Side-chain requirements for an antibody Fv against an AraC family regulator

A surface that mixes hydrophobic side chains with arginines poses a chemical problem: a binder must cover the nonpolar groups without stripping water from charges that it cannot pair. The site studied here, on an AraC family transcriptional regulator from Desulfosporosinus sp. I2, presented this mixture across its helices and loops. Nothing was measured; the structures were computed, and every statement about binding was inferred from them.

Target sequence: MSKYSLIRQFENSLGLSPHQYIINLRVNYAKNLLKGNKSISEIAVESAFYDQSHFIKCFKEYTGVTPKKYKN

Starting Fv: VH: EVQLVESGGGLVQPGGSLRLSCAASGFTVSDSFMHWVRQAPGKGLEWVASIIADGSETSYADSVKGRFTISADTSKNTAYLQMNSLRAEDTAVYYCARSLYYGGVYYGSFAYWGQGTLVTVSS VL: DIQMTQSPSSLSASVGDRVTITCRASQSINSESAWYQQKPGKAPKLLIYSDDKLQSGVPSRFSGSRSGTDFTLTISSLQPEDFATYYCQQSNLLGLISTFGQGTKVEIK

Co-folded model of the target and the binder:
């Protein structure tokens, strides 16, 4: 994995469809951004989600919790 | 054994429309990231559009947004580029490409290319 | 909007020379680079992916590297079959957003 791409922190993708794969990478990238000081809306944009609502929905589907709860 | 064959290019007037096809063999399009890249005569490569081929996501270069639509028909194992409101600066060879998939990993590099189809937009 | 500046636009070199081609991105957030070779009348061919990984079937004299927003292709010992045009690419979101450099024509003396 390139050291310049945080999107590649998800390293085992066997059996995922392309859509599942990229959503997984976006969620994992967002998890790393949530460790910092950025707002939920900033993180949604930087993680390439359509908008904050889409980000919250996808994040909760993949992690079981909202981004706000995950951050805290 | 992986092949991409573009078709549908030709001469069209400004303001006209054209639909390009990219017939794939040796792999399943629905398992792929597919792309269109164009090259104007004597010029460099320009990325045009991309699709996650189950249709879930698309993206476009600013130069074609609102005029071009990328799509895929998984039953025909074919990707498409619908080009509307064509302009002279859209004149190019249009390549279809597929992202590299290796070791269970999708990469943003384009490992497979067709041989291109020429689109000429001229009065 | 990511801009890619590739240099030089052309170069001439002798067989056996070490050749270096560079690209600079205006910004680079969660990206990877690739390098392509294109000969006249042919489609591009992938050489390097994920900044520094050699594509299958590509000679080991080709290598890639990256430092921040600077990307480099090196041909360690130029061969007659390497005269071609080379393009860098920055890929974001696994290629859903891509930008190519303008190309470098390599001519062999």

Binder residues carry the prefix H: or L: for the heavy or light chain, and target residues carry none. Numbering runs sequentially along each chain. Each trial was built on and compared with the current lead, initially the starting Fv.

Trial 1. Once H:E57Q was in the sequence, predicted affinity was lower. The glutamate in CDR-H2 had formed a salt bridge with R26, whereas the variant could not be placed reliably on the target. Glutamine is similar in size but neutral, which suggested that the charge mattered.

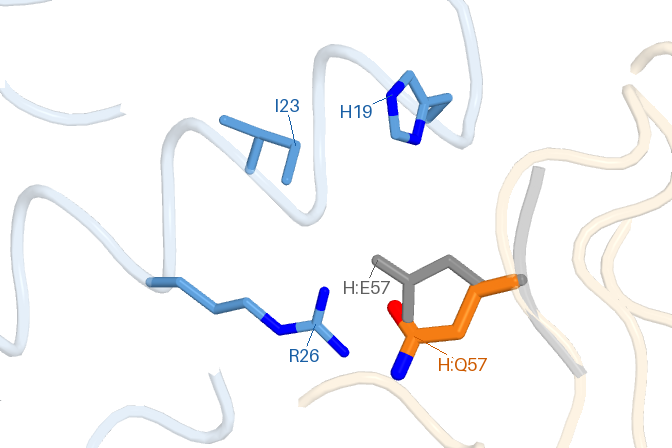
H:E57Q overlaid on the lead's pose near H19, I23 and R26, with the old side chain gray, the new one orange and target residues blue. These views use one predicted model apiece and draw its polar contacts as dashes; the text counts only contacts that most of the models share.

Trial 2. Variant L:S50R behaved in the prediction as a compromised binder. The CDR-L2 serine had only grazed M1 and S2, and with arginine the binding mode became uncertain. A long cation may have fitted poorly near R8, although such faint original contacts could not establish a cause.

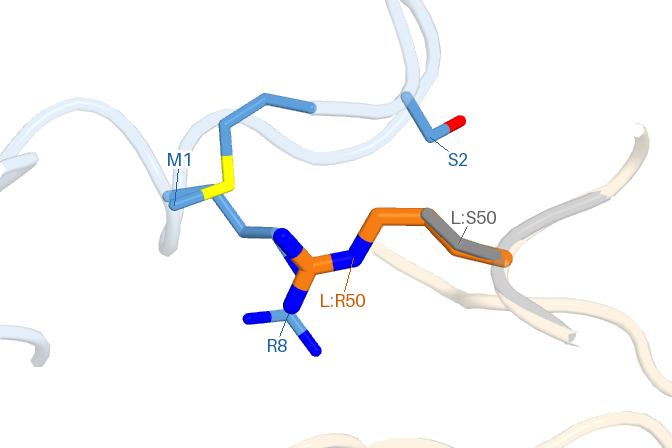
L:S50R overlaid on the lead's pose, with M1, S2 and R8.

Trial 3. For modelled binding to the target, H:G104V was harmful. This CDR-H3 glycine had made a backbone hydrogen bond to S13, and the valine variant gave no dependable complex. A branched side chain could have crowded the target loop or restricted the binder's backbone.

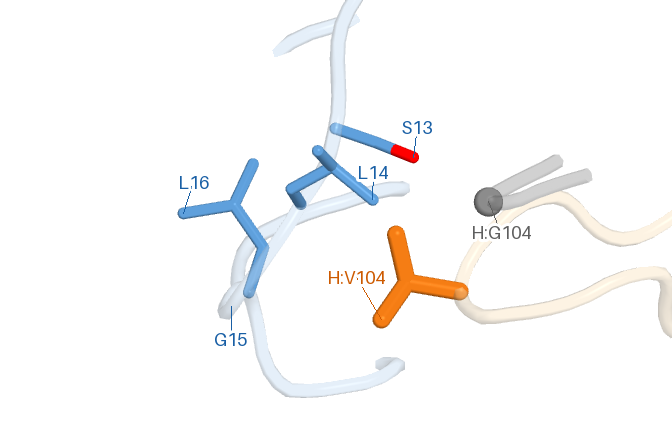
H:G104V superimposed on the lead's pose beside S13, L14, G15 and L16.

Trial 4. Once H:Y106N was introduced, the Fv became a weaker binder in the model. The CDR-H3 tyrosine had rested against P18 and Y21 while its backbone hydrogen-bonded to R8. No clear arrangement emerged with asparagine, which probably lacked the broad surface needed to cover those rings.

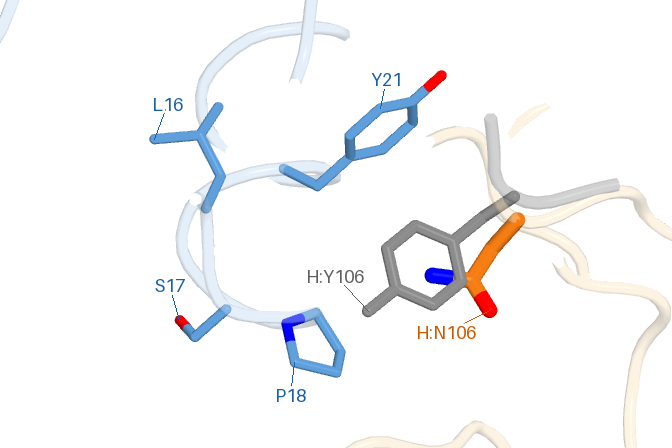
H:Y106N overlaid on the lead's pose, with L16, S17, P18 and Y21.

Trial 5. When H:F33D was made, predicted binding went down. The CDR-H1 phenylalanine had lain against P18 and I22, and the variant's position was unresolved. Aspartate presumably removed that nonpolar cover and brought a charge to a patch unable to pair it.

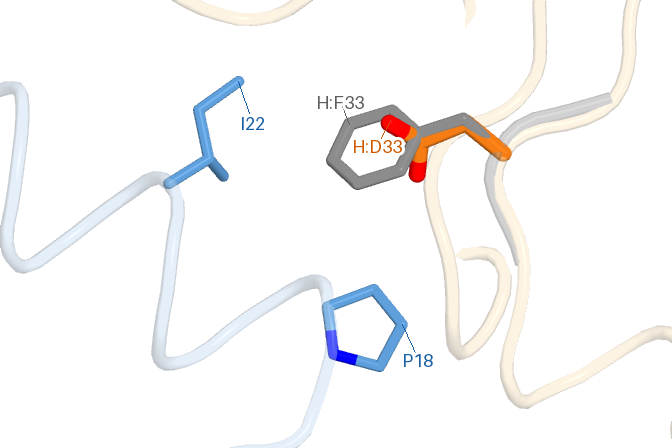
H:F33D superimposed on the lead's pose next to P18 and I22.

Trial 6. As for L:L94A, the Fv was predicted to bind about as well as before. The CDR-L3 leucine had contacted Y21, I22 and L25, while alanine only brushed L25. Elsewhere, L:L93 gained packing on I22 and L:N30 a backbone hydrogen bond with Y29, though H:I52 lost its packing on H19. These adjustments may have offset the smaller side chain. The lead kept leucine.

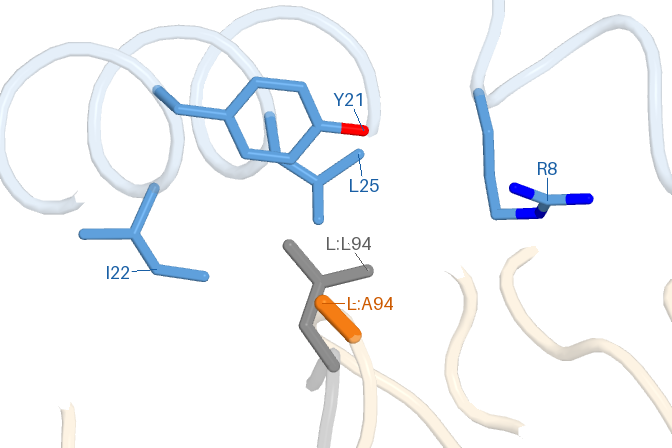
L:L94A with R8, Y21, I22 and L25.

Trial 7. With H:S30P in the sequence, expected affinity was lower. The serine had made only marginal contact with P18, so lost contacts hardly explained why the variant lacked a trustworthy pose. Proline may instead have distorted CDR-H1, which also carried H:F33.

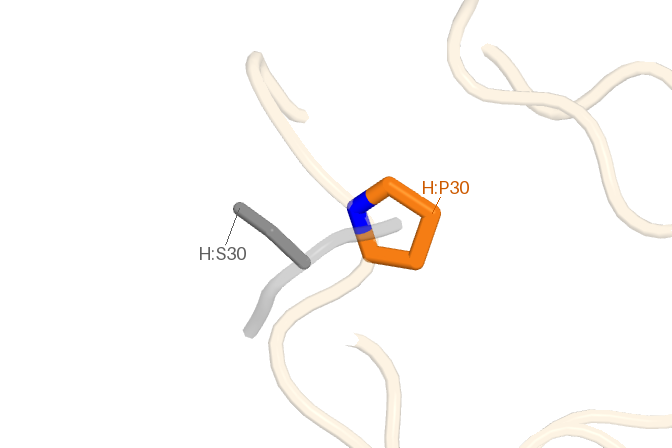
H:S30P overlaid on the lead's pose, with no target residue close enough to draw.

Trial 8. The variant combining H:S56G and H:V105E behaved as a greatly improved binder in the prediction and became the current lead. In CDR-H3, valine had scarcely reached R8 and Y21, whereas glutamate formed a salt bridge with R8 and lay against Y21. In CDR-H2, glycine gave up the serine's hydrogen bond and packing with H19, while nearby H:D54 gained a hydrogen bond to S17. H:F33 and L:L96 both lost packing on I22. The new charge pair was a plausible contributor, but neither mutation was tested alone.

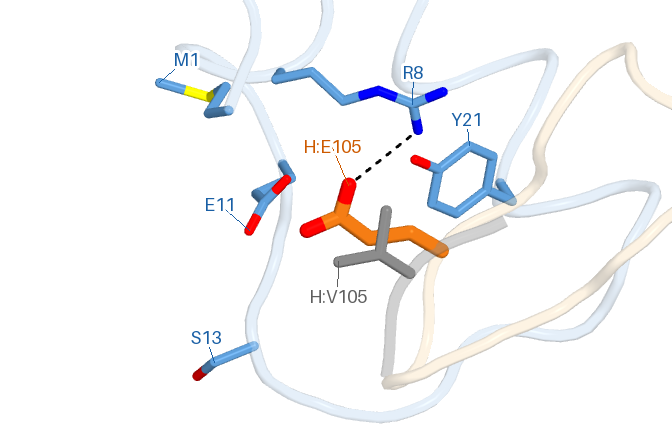
H:V105E with M1, R8, E11, S13 and Y21.

Trial 9. For predicted binding, H:S99G was beneficial, and it was carried forward. Neither residue at this CDR-H3 position held a stable contact with the target. However, H:F33 regained I22, H:E105 added a hydrogen bond to Y21, and H:Y106 added one to the backbone of L16. Removing the side chain may have let the loop settle more favorably.

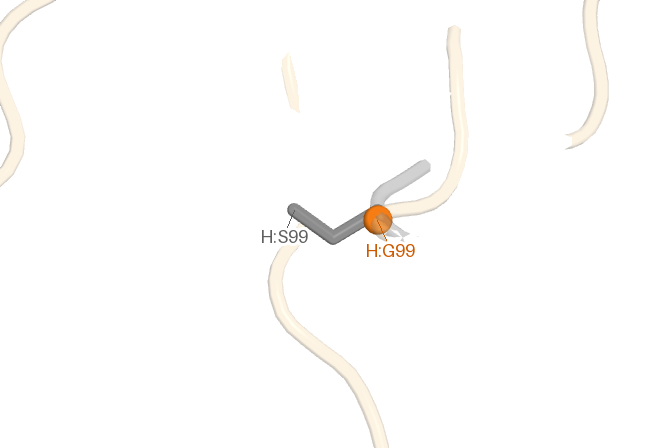
H:S99G, with no target residue within drawing distance.

Trial 10. Once H:G104I was introduced, the Fv became a much weaker binder by prediction. In the current lead, the glycine only skimmed S13, L14 and Y21, yet isoleucine left the complex poorly defined. As with valine, limited space or backbone freedom seemed a likelier cause than any lost contact.

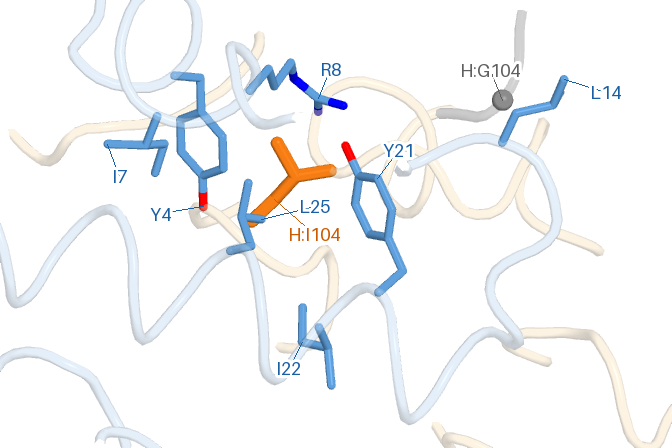
H:G104I overlaid on the lead's pose, with Y4, I7, R8, L14, Y21, I22 and L25.

Trial 11. When H:Y106G was made, modelled binding fell sharply. The tyrosine by then covered S17, P18 and Y21, with hydrogen bonds to R8 and the L16 backbone. Glycine yielded no credible placement. Both it and asparagine could in principle have retained the main-chain bond to R8, so the two results pointed to the tyrosine side chain.

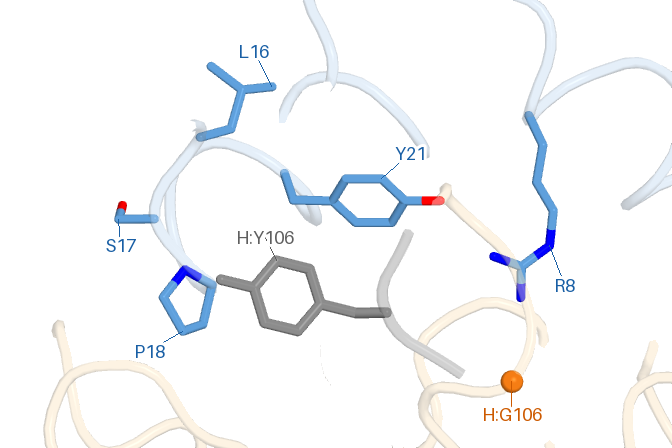
H:Y106G superimposed on the lead's pose among R8, L16, S17, P18 and Y21.

Trial 12. As for H:S30Y, computed binding ended up about the same, and the mutation was not retained. Tyrosine, like serine, made only glancing contact with P18. The position evidently had room for bulk, consistent with proline's penalty arising from the backbone.

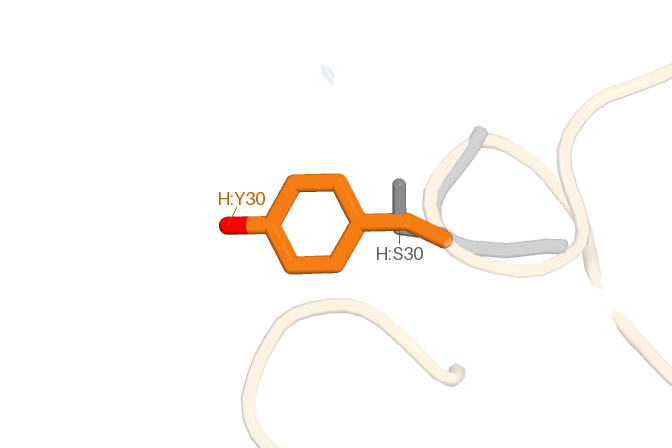
H:S30Y, with no target residue near enough to be shown.

Trial 13. Once L:S31R was in the sequence, predicted affinity was essentially unchanged, and the lead stood. Both residues lay just within reach of Y4. This CDR-L1 position appeared peripheral, offering the added charge no partner.

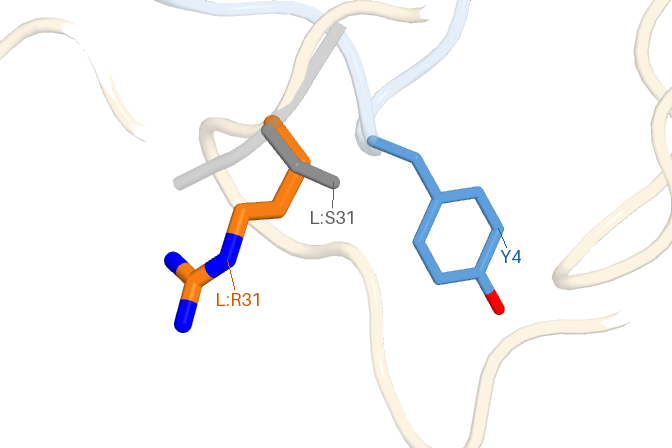
L:S31R beside Y4.

Trial 14. Variant H:G104Y behaved as a severely compromised binder in the model. The glycine's light contacts with S13, L14 and Y21 gave way to an uncertain complex. An aromatic residue had now fared poorly alongside two branched ones, supporting a need for glycine's small size or flexibility.

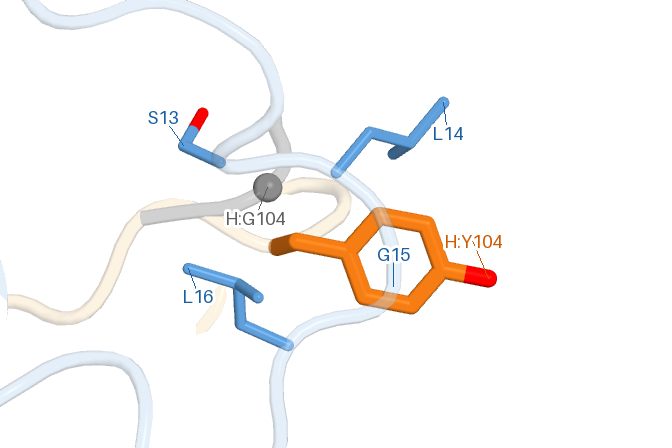
H:G104Y overlaid on the lead's pose beside S13, L14, G15 and L16.

Trial 15. For predicted binding, L:S31D together with L:L94K was very harmful. The serine had only brushed Y4, but the leucine by then contacted I7, L25, R26 and Y29, with backbone hydrogen bonds to Y4 and R26. The variant could not be positioned with confidence. Since alanine had been tolerated earlier, placing lysine's charge among nonpolar groups and near R26 seemed more suspect than losing leucine. The aspartate's share could not be separated.

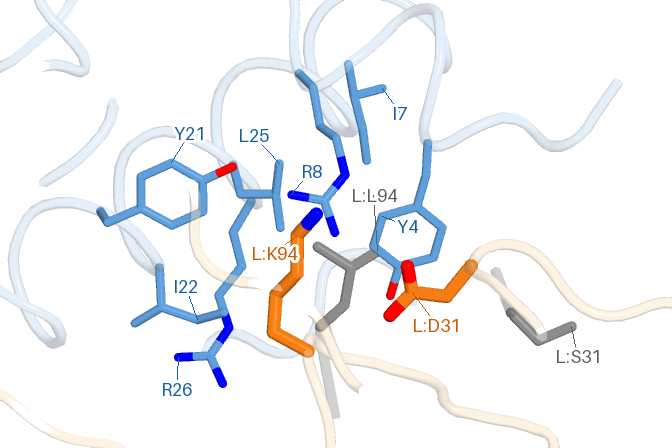
L:L94K and L:S31D overlaid on the lead's pose, with Y4, I7, R8, Y21, I22, L25 and R26.

Trial 16. Once H:I52M was introduced, the Fv became a far weaker predicted binder. Methionine in CDR-H2 touched the same P18, H19 and I22 as isoleucine, while L:N30 gained packing on Y4 and L:S31 a backbone hydrogen bond with S2. The contacts therefore did not explain the decline, though the stiffer, branched isoleucine may have fitted better.

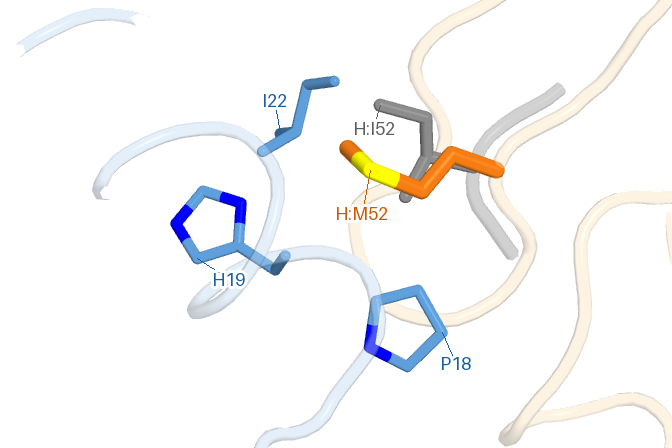
H:I52M with P18, H19 and I22.

Trial 17. When L:G95F was made, predicted binding went up, and the variant became the current lead. The CDR-L3 glycine had barely reached A48, whereas phenylalanine lay against both E46 and A48. Its ring probably extended the interface over the alanine methyl group and the nonpolar part of the glutamate.

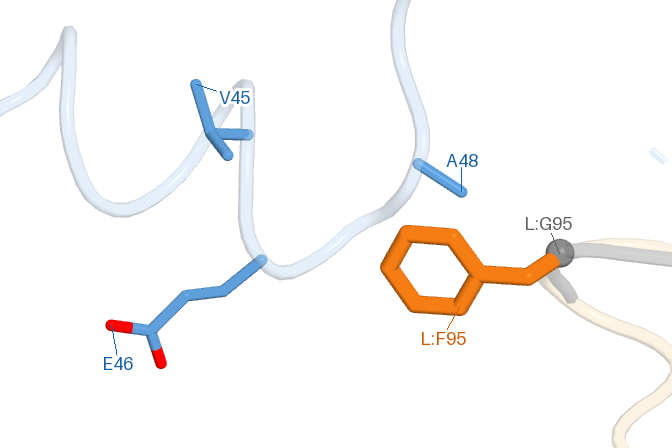
L:G95F with V45, E46 and A48.

The best design overall carried H:S56G, H:S99G, H:V105E and L:G95F. It had a confidently modelled interface and was predicted to bind far better than the starting Fv.

Final Fv: VH: EVQLVESGGGLVQPGGSLRLSCAASGFTVSDSFMHWVRQAPGKGLEWVASIIADGGETSYADSVKGRFTISADTSKNTAYLQMNSLRAEDTAVYYCARGLYYGGEYYGSFAYWGQGTLVTVSS VL: DIQMTQSPSSLSASVGDRVTITCRASQSINSESAWYQQKPGKAPKLLIYSDDKLQSGVPSRFSGSRSGTDFTLTISSLQPEDFATYYCQQSNLLFLISTFGQGTKVEIK

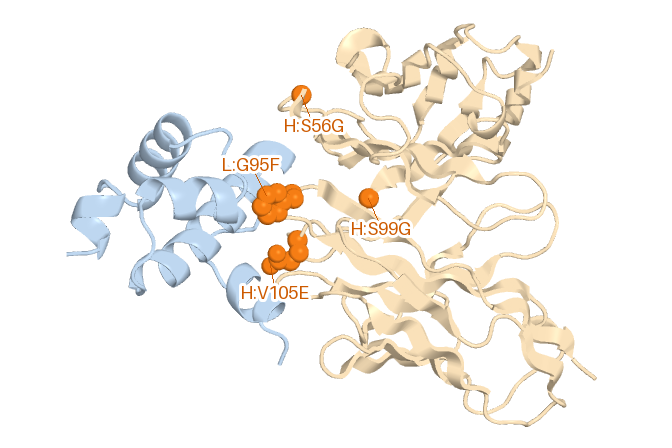
The whole final complex, with the target pale blue, the binder pale orange and side chains that differ from the start as orange spheres.

Taken together, the predictions favored acidic partners for the site's arginines: H:E57 for R26, and H:E105 alongside L:E32 for R8, although H:E105 was only assessed together with H:S56G. Between them, the patch formed by P18, Y21 and I22 was best covered by aromatic H:F33 and H:Y106 and branched H:I52. Nonpolar CDR-L3 residues completed the interface, with L:L93 and L:L94 on L25, where the latter had tolerated alanine, and L:F95 reaching E46 and A48. Glycine was preferred at H:G99 and H:G104, apparently for loop shape or space.

The predictions disfavored neutralizing H:E57, replacing the central aromatics with small or polar residues, adding bulk at H:G104, and the mutations H:I52M, H:S30P and L:S50R. The paired charges of L:S31D and L:L94K were also unfavorable, while simply enlarging the peripheral H:S30 or L:S31 brought no predicted gain.